Substitutions in a minibinder against the enamine deaminase RidA

The binder covered a mixed surface of RidA, a housekeeping enzyme that clears reactive enamine intermediates. The site took in a stretch near the target's N-terminus, the charged face of a helix, and loops bearing both polar and hydrophobic side chains.

Target sequence: MTAKRTLVSSGSDFESTVGYSRAVRIGAHVAVAGTTGNGPTGDIAAQTRDALRRIEIALHEAGATLADVIRTRIFVTDISRWREVGAVHAEVFGDIRPVATMVEVAALIAPELMVEIEADAYVAS

Starting binder, 86 residues: RRNRRHREIYERFKERAEEIAREFLREKRGLDPDEYEDLEVFSDYSDNYPEDSENFISGFIYYQPKGGRPQSAFLSPADILRYLNR

The two are predicted to dock like this:
């Protein structure tokens, strides 16, 4: 059986401008693009929560769930606040426990955004 | 199906995007239109938020202050809703 390539769109203008998808699925593998969260400026926890919610939506559109996530990568503009981001990640992934990375970056797409998250999933069945 | 109110707000934002961006830059960056160039506004919209959520829409502003480097700004859901109600 030939693995089908499925593209998931989020409706963002950036996708057509840059040439990327919110998620791509090939067979059991799902990759979810770097995703920022809507939330108040300065509230990194709210931004983290919304970013993970948007990732969940993309996973569902690709036929996967958060339980299928094997890796997260978290890019922040202020690593000193890692506990706020980590607490939200634990709320969502506490029982799933993907491998994870969190690092500080010089900037995200806009200065009000403090966190961006990407995820990889594998649908085992 | 998709939230009709959310989609109507998105369409109104698309129609007024540059106006809203210029107002944001005046209020939040202290920049009048003759003080920057290369204004570009991008929208981010999702049909999949609950009806009572504001998080279904956001925007990004790219601009270059004269004599400066290209800059960007984030239009939060609250910003968009506030400017649309003016």
């Amino acid at each position: 059986m030939t693995a089908k390539r499925t593209l998931v769109s989020s409706g963002s203008d950036f996708e057509s401008t840059v040439g990327y998808s919110r998620a791509v699925r090939i067979g059991a593998h799902v990759a979810v693009a770097g995703t920022t969260g809507n939330g108040p400026t300065g509230d990194i926890a709210a931004q983290t929560r919304d970013a993970l919610r948007r990732i969940e939506i993309a996973l569902h559109e690709a036929g996967a769930t958060l339980a299928d996530v094997i890796r997260t990568r978290i890019f922040v503009t202020d690593i000193s606040r890692w506990r706020e981001v980590g607490a939200v990640h634990a709320e969502v992934f506490g029982d799933i426990r993907p491998v994870a990375t969190m690092v500080e970056v010089a900037a995200l797409i806009a200065p009000e955004l403090m966190v961006e998250i990407e995820a990889d999933a594998y649908v085992a069945s | 199906r998709r939230n009709r109110r959310h989609r109507e707000i998105y369409e109104r934002f698309k129609e007024r995007a540059e106006e809203i961006a210029r107002e944001f830059l005046r209020e939040k960056r202290g920049l009048d239109p003759d003080e920057y160039e290369d204004l570009e506004v991008f929208s981010d919209y999702s049909d999949n938020y609950p009806e009572d959520s504001e998080n279904f829409i956001s925007g990004f502003i790219y601009y270059q202050p004269k004599g400066g480097r290209p800059q960007s700004a984030f239009l939060s859901p609250a910003d968009i809703l506030r400017y649309l109600n003016r």

All structures and changes in binding described here were computed, and none was measured. Each round was built on the running best and compared with it.

Round 1. N55S shortened a binder loop residue that had packed against the target's Asn38 and Asp50 and hydrogen-bonded to both. The calculation was indifferent, and the running best stood. Ser55 kept the hydrogen bonds, including the backbone bond to Asn38, but lost the packing. A small polar side chain apparently sufficed here.

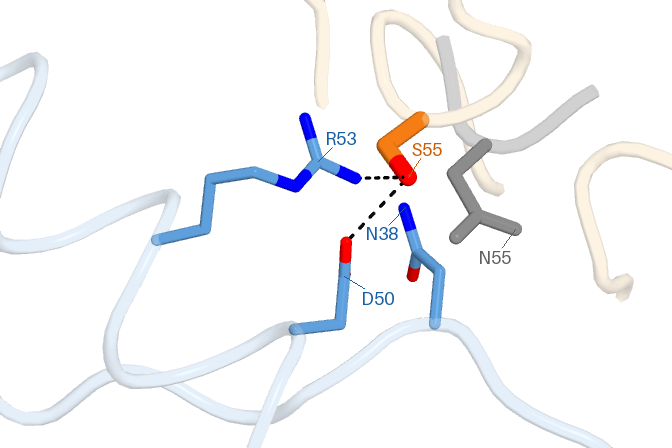
N55S near the target's Asn38, Asp50 and Arg53, with the old side chain gray, the new one orange and target residues blue. The close-ups each come from a single predicted structure, whose polar contacts are dashed; a bond that most other predictions lack is treated as absent in the text.

Round 2. N48S and F60Y were made together. The binder's loop residue Asn48 had touched target Ile57 and hydrogen-bonded to Glu61, while Phe60, on the second strand, had rested on target Phe14, Ile109, Ala110 and Leu113. Predicted binding was about level, and neither was kept. Ser48 traded the Glu61 bond for a backbone bond to target Arg53. Tyr60 gave up Ala110 but bonded to target Thr36. Gains and losses may have canceled.

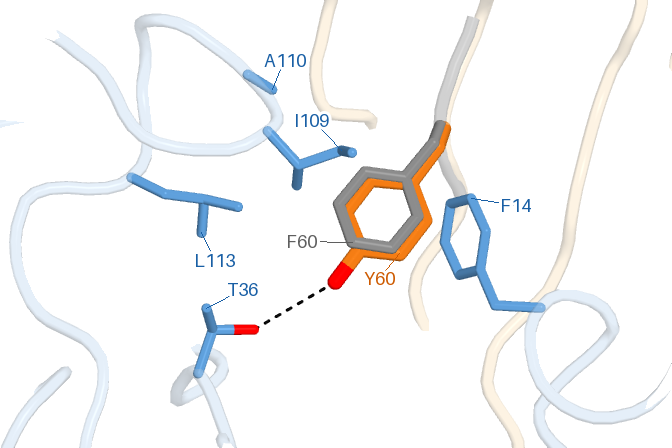
F60Y among the target's Phe14, Thr36, Ile109, Ala110 and Leu113.

Round 3. F24H altered a residue in the binder's first helix that had only grazed target Glu112. No clear change in binding was expected, so Phe24 stayed. His24 found no lasting contact with the target, consistent with a position at the margin of the interface.

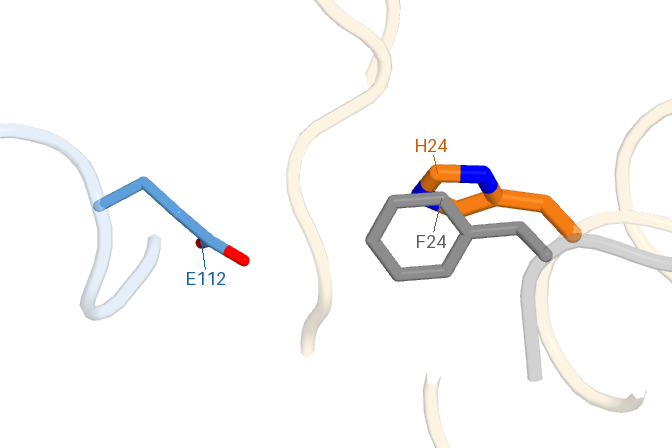
F24H beside the target's Glu112.

Round 4. F74H changed a residue on the binder's third strand that had packed on target Glu112 and Leu113, with a backbone hydrogen bond to Glu112. The calculation favored it, and it entered the running best. His74 made the same contacts, which left the gain without an obvious explanation. A smaller, more polar ring may have been more comfortable next to a carboxylate. Elsewhere, binder Asn48 gained a backbone bond to target Arg53, and binder Asn55 lost its bond to Asp50.

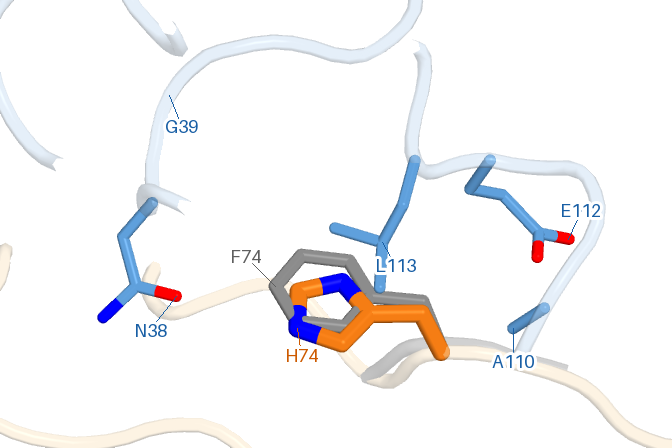
F74H with the target's Asn38, Gly39, Ala110, Glu112 and Leu113.

Round 5. S46F put an aromatic ring at a binder loop position where serine had made no persistent target contact. This was expected to help and was carried forward. Phe46 packed against the target's Ser10, Arg22 and Arg54. Aromatic faces pair well with arginine side chains, so the ring probably made use of surface that serine could not reach. New hydrogen bonds also joined binder Tyr10, Asp44 and Tyr49 to target Gly11, Ser12 and Arg54, respectively.

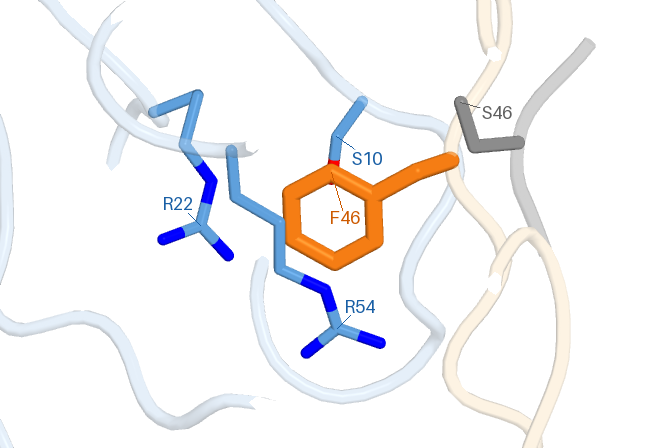
S46F with the target's Ser10, Arg22 and Arg54.

Round 6. S43K was paired with I57F. Ser43, on the binder's first strand, had hydrogen-bonded to target Asp13 through both backbone and side chain, and the binder's Ile57, on the second strand, had just brushed target Asn38. The pair was favored by the calculation, and both joined the running best. Lys43 kept the backbone bonds, packed on Asp13 and formed a salt bridge with it. Phe57 made a backbone bond to Asn38, while binder Ser58 lost its bond to that residue. Charge pairing was a plausible source of the gain, but neither substitution was tested alone.

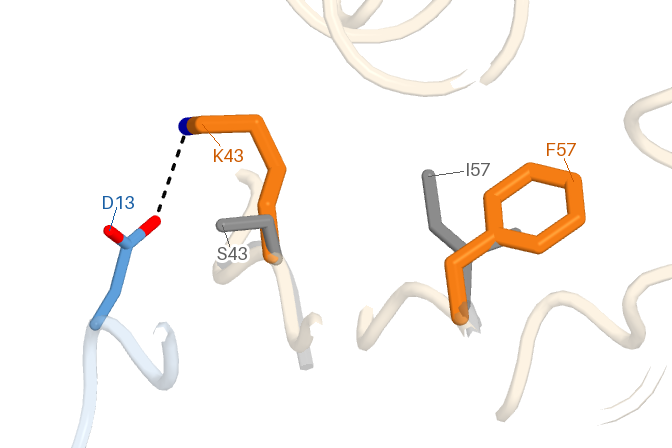
The S43K and I57F round, shown with the target's Asp13.

Round 7. F46L and F60W changed two of the binder's aromatic residues at once. Phe46 had lain against target Arg22 and Arg54, and Phe60 against Phe14, Ile109, Ala110 and Leu113. The calculation strongly disfavored the pair, which was dropped. The complex could not be modelled with confidence, so no new contacts could be read. Leucine may have been a poor partner for the arginines, or tryptophan too bulky for the hydrophobic patch, or both.

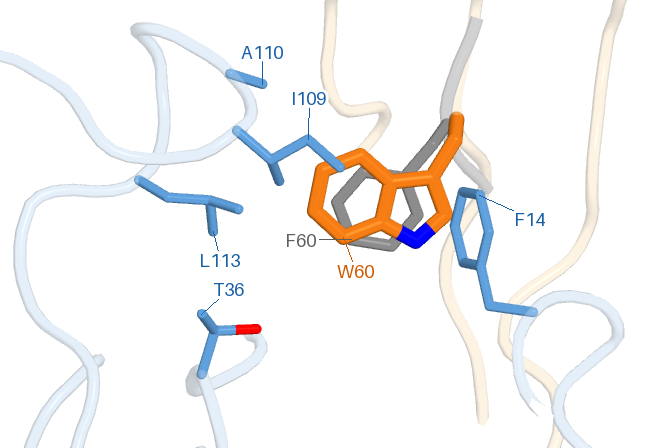
F60W with the target's Phe14, Thr36, Ile109, Ala110 and Leu113.

Round 8. Y10E came with A73S. Tyr10, in the binder's first helix, had hydrogen-bonded to the backbone of target Gly11, while Ala73, on the third strand, had only skimmed target Ala110, Pro111 and Glu112. Together they were expected to hurt badly, and neither was retained. Glu10 had no stable target contact, and Ser73 remained peripheral. Binder Lys43 also lost its salt bridge to target Asp13. An added negative charge may have unsettled that region, though the two effects could not be separated.

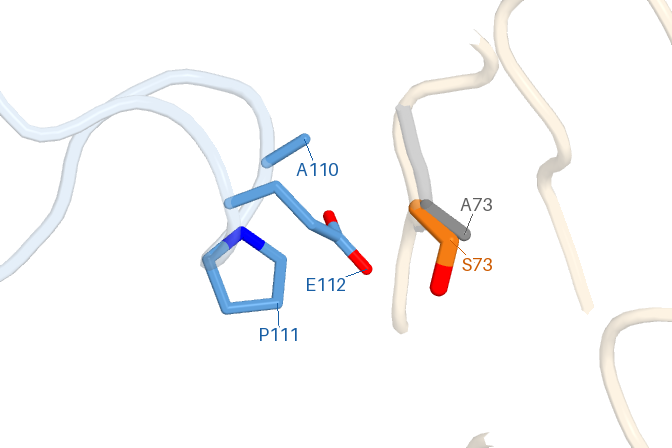
A73S beside the target's Ala110, Pro111 and Glu112.

Round 9. P77T replaced a proline in the binder's second helix that had packed on target Asn38. It was heavily disfavored by the calculation, and proline stayed. Thr77 hydrogen-bonded to Asn38 through backbone and side chain, but the packing was gone. Farther away, binder Phe42 lost target Thr17 and binder Tyr10 lost its Gly11 bond. Proline's rigidity or fit may have mattered more than the added hydrogen bonds.

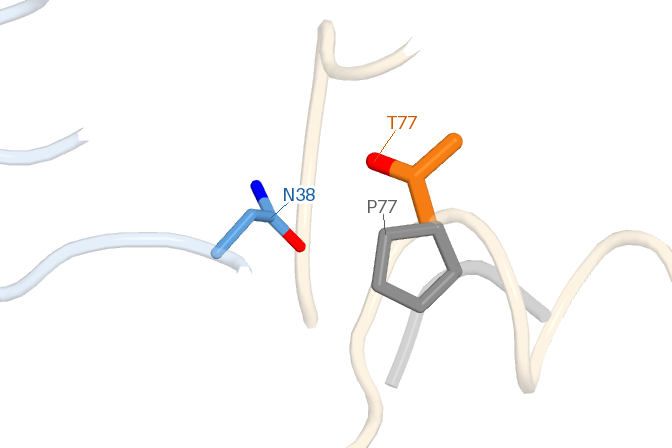
P77T next to the target's Asn38.

Round 10. Y49L swapped out a binder loop tyrosine that had spread across the target's Asp50, Arg53, Arg54 and Ile57, hydrogen-bonding to Asp50 and Arg54. A large penalty was predicted, and the running best was unchanged. Leu49 reached only Ile57, and binder Tyr10 and Tyr45 lost their hold on target Gly11. This charged helix face seemed to need both the broad ring and the hydroxyl that leucine lacked.

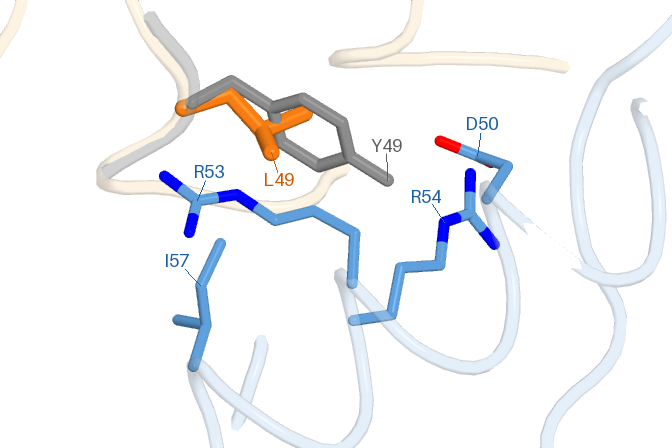
Y49L against the target's Asp50, Arg53, Arg54 and Ile57.

Round 11. S58Y enlarged a residue on the binder's second strand that by then made only glancing contact with target Asn38 and Arg54. It was expected to hurt and was set aside. Tyr58 packed on Arg54, but binder Tyr10 and Asp44 lost their hydrogen bonds to target Gly11 and Ser12, with Asp44 bonding to Ser10 instead. Making room for the ring may have displaced the neighboring contacts.

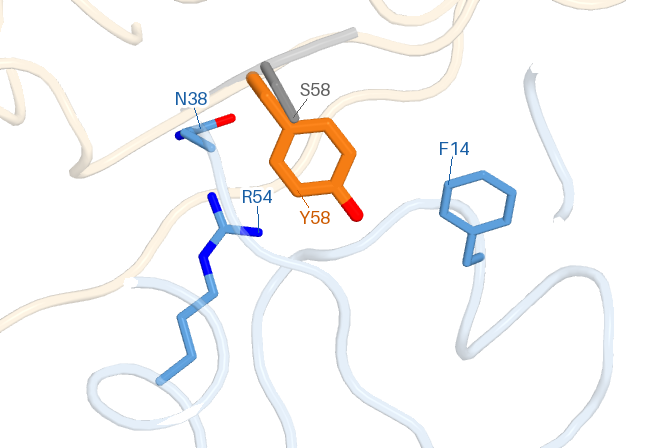
S58Y with the target's Phe14, Asn38 and Arg54.

Round 12. Y62F removed a hydroxyl from the binder's second strand. Tyr62 had packed on target Phe14 and Ile109 in the starting design but had no consistent contact in the running best. The calculation favored the substitution, and it was adopted. Phe62 settled against Phe14 and Ile109, probably because a wholly nonpolar ring could enter this hydrophobic patch without the cost of shedding water from a hydroxyl.

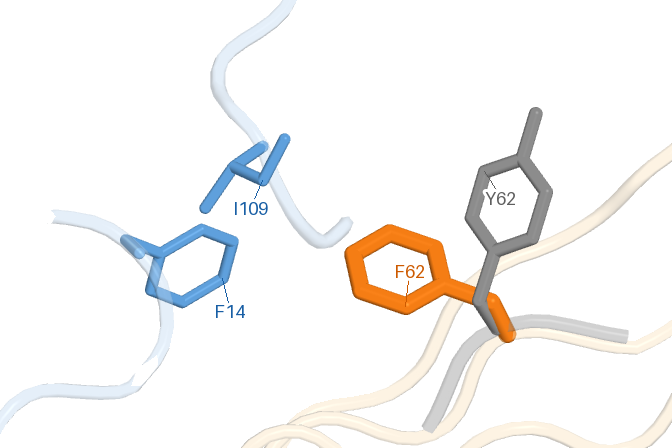
Y62F with the target's Phe14 and Ile109.

Round 13. F42S was combined with A73L. Phe42, on the binder's first strand, had covered target Asp13, Phe14 and Thr17, whereas Ala73 had sat at the fringe of Ala110, Pro111 and Glu112. The combination was expected to hurt severely and was discarded. Ser42 touched only Phe14, Leu73 gained no firm contact, and binder Ser72 stopped packing on target Ala110. Loss of the ring was the likelier cause, although leucine could have contributed.

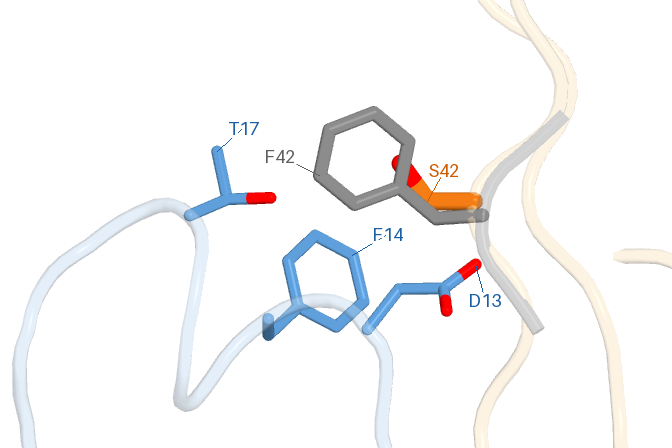
F42S with the target's Asp13, Phe14 and Thr17.

Round 14. N48A trimmed the binder loop residue that had hydrogen-bonded to target Glu61. The calculation came out strongly against it, so asparagine remained. Ala48 scarcely reached target Ile57, and nearby contacts shifted, with binder Tyr45 replacing Phe46 on target Arg22. Ser48 had also lacked the Glu61 bond in round 2 without a net penalty, albeit alongside F60Y in an earlier design. That suggested a polar side chain might matter for the loop's shape, beyond that particular bond.

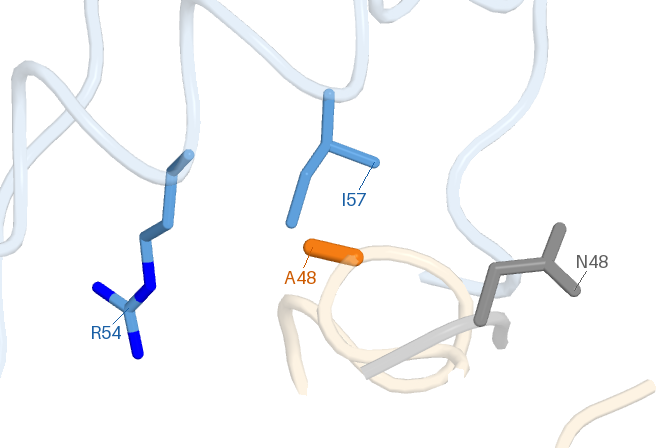
N48A near the target's Arg54 and Ile57, with the old binder laid onto the new pose.

Round 15. Y45L changed a residue on the binder's first strand that had packed on target Gly11 and paired with it backbone to backbone. It was sharply disfavored by the calculation and was not kept. Leu45 still touched Gly11 but lost the backbone bond. Binder Tyr49 and Phe57 also lost their bonds to target Arg54 and Asn38. A flat ring may have fitted better against glycine, holding the strand close enough to pair.

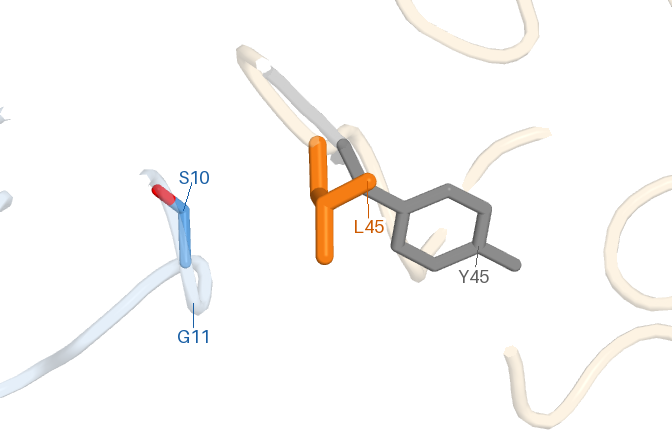
Y45L beside the target's Ser10 and Gly11.

Round 16. F42Y added a hydroxyl to the binder ring that had lain over target Asp13, Phe14 and Thr17. It was expected neither to help nor to hurt, and Phe42 was retained. Tyr42 packed on the same residues without a new hydrogen bond, suggesting that the ring did the work.

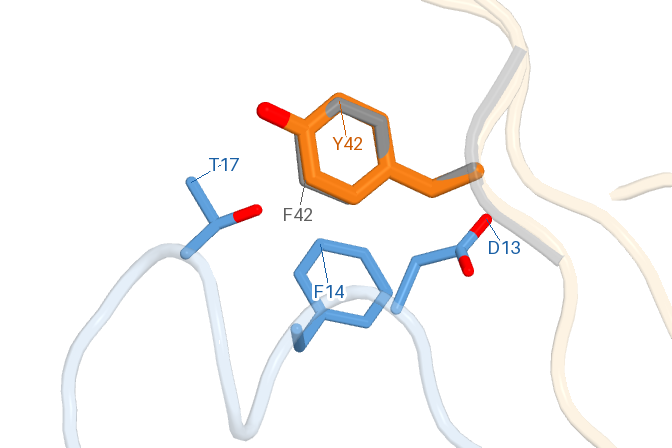
F42Y with the target's Asp13, Phe14 and Thr17.

The best design overall emerged in round 12 and carried S43K, S46F, I57F, Y62F and F74H. The calculation favored it over the start by a wide margin and modelled its interface with confidence.

Final binder: RRNRRHREIYERFKERAEEIAREFLREKRGLDPDEYEDLEVFKDYFDNYPEDSENFFSGFIFYQPKGGRPQSAHLSPADILRYLNR

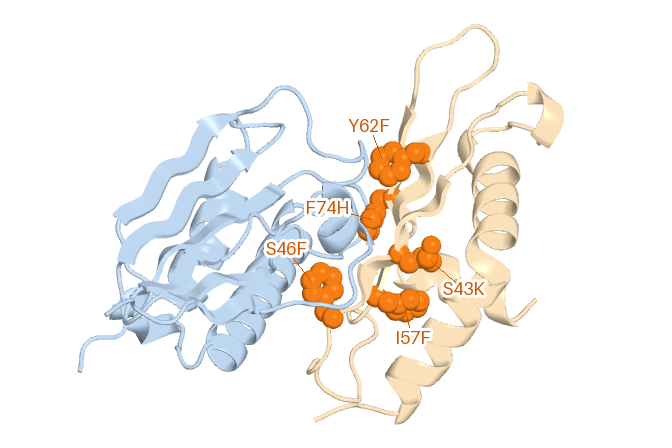
The whole final complex, with the target pale blue, the binder pale orange and the side chains that differ from the start as orange spheres.

Along the target's Ser10 to Thr17, the predictions favored a binder strand pairing with the backbones of Gly11 and Asp13, with an aromatic ring at binder position 42 and tyrosine at 45. Lys43 opposite Asp13 belonged to a favored pair of substitutions, and Tyr10 added a bond to Gly11. On the target's charged residues, they favored binder Phe46 against Arg22 and Arg54, Tyr49 across Asp50, Arg53 and Arg54, and a polar residue at 48, where asparagine reached Glu61.

The hydrophobic patch of target Phe14, Ile109, Ala110 and Leu113 was well served by phenylalanines at binder positions 60 and 62. Histidine was preferred at 74, beside target Glu112, and in the final model it also bonded to Asn38. Binder Arg29 supplied a salt bridge to Glu112, and Pro77 and a small polar residue at 55 met Asn38.

The calculations argued against leucine at binder positions 45 or 49, alanine at 48, tyrosine at 58 and threonine at 77. They also disfavored F46L with F60W, Y10E with A73S, and F42S with A73L, though only as pairs. Overall, the predictions favored rings matched to the surface beneath them, provided the existing backbone pairing and polar contacts were left in place.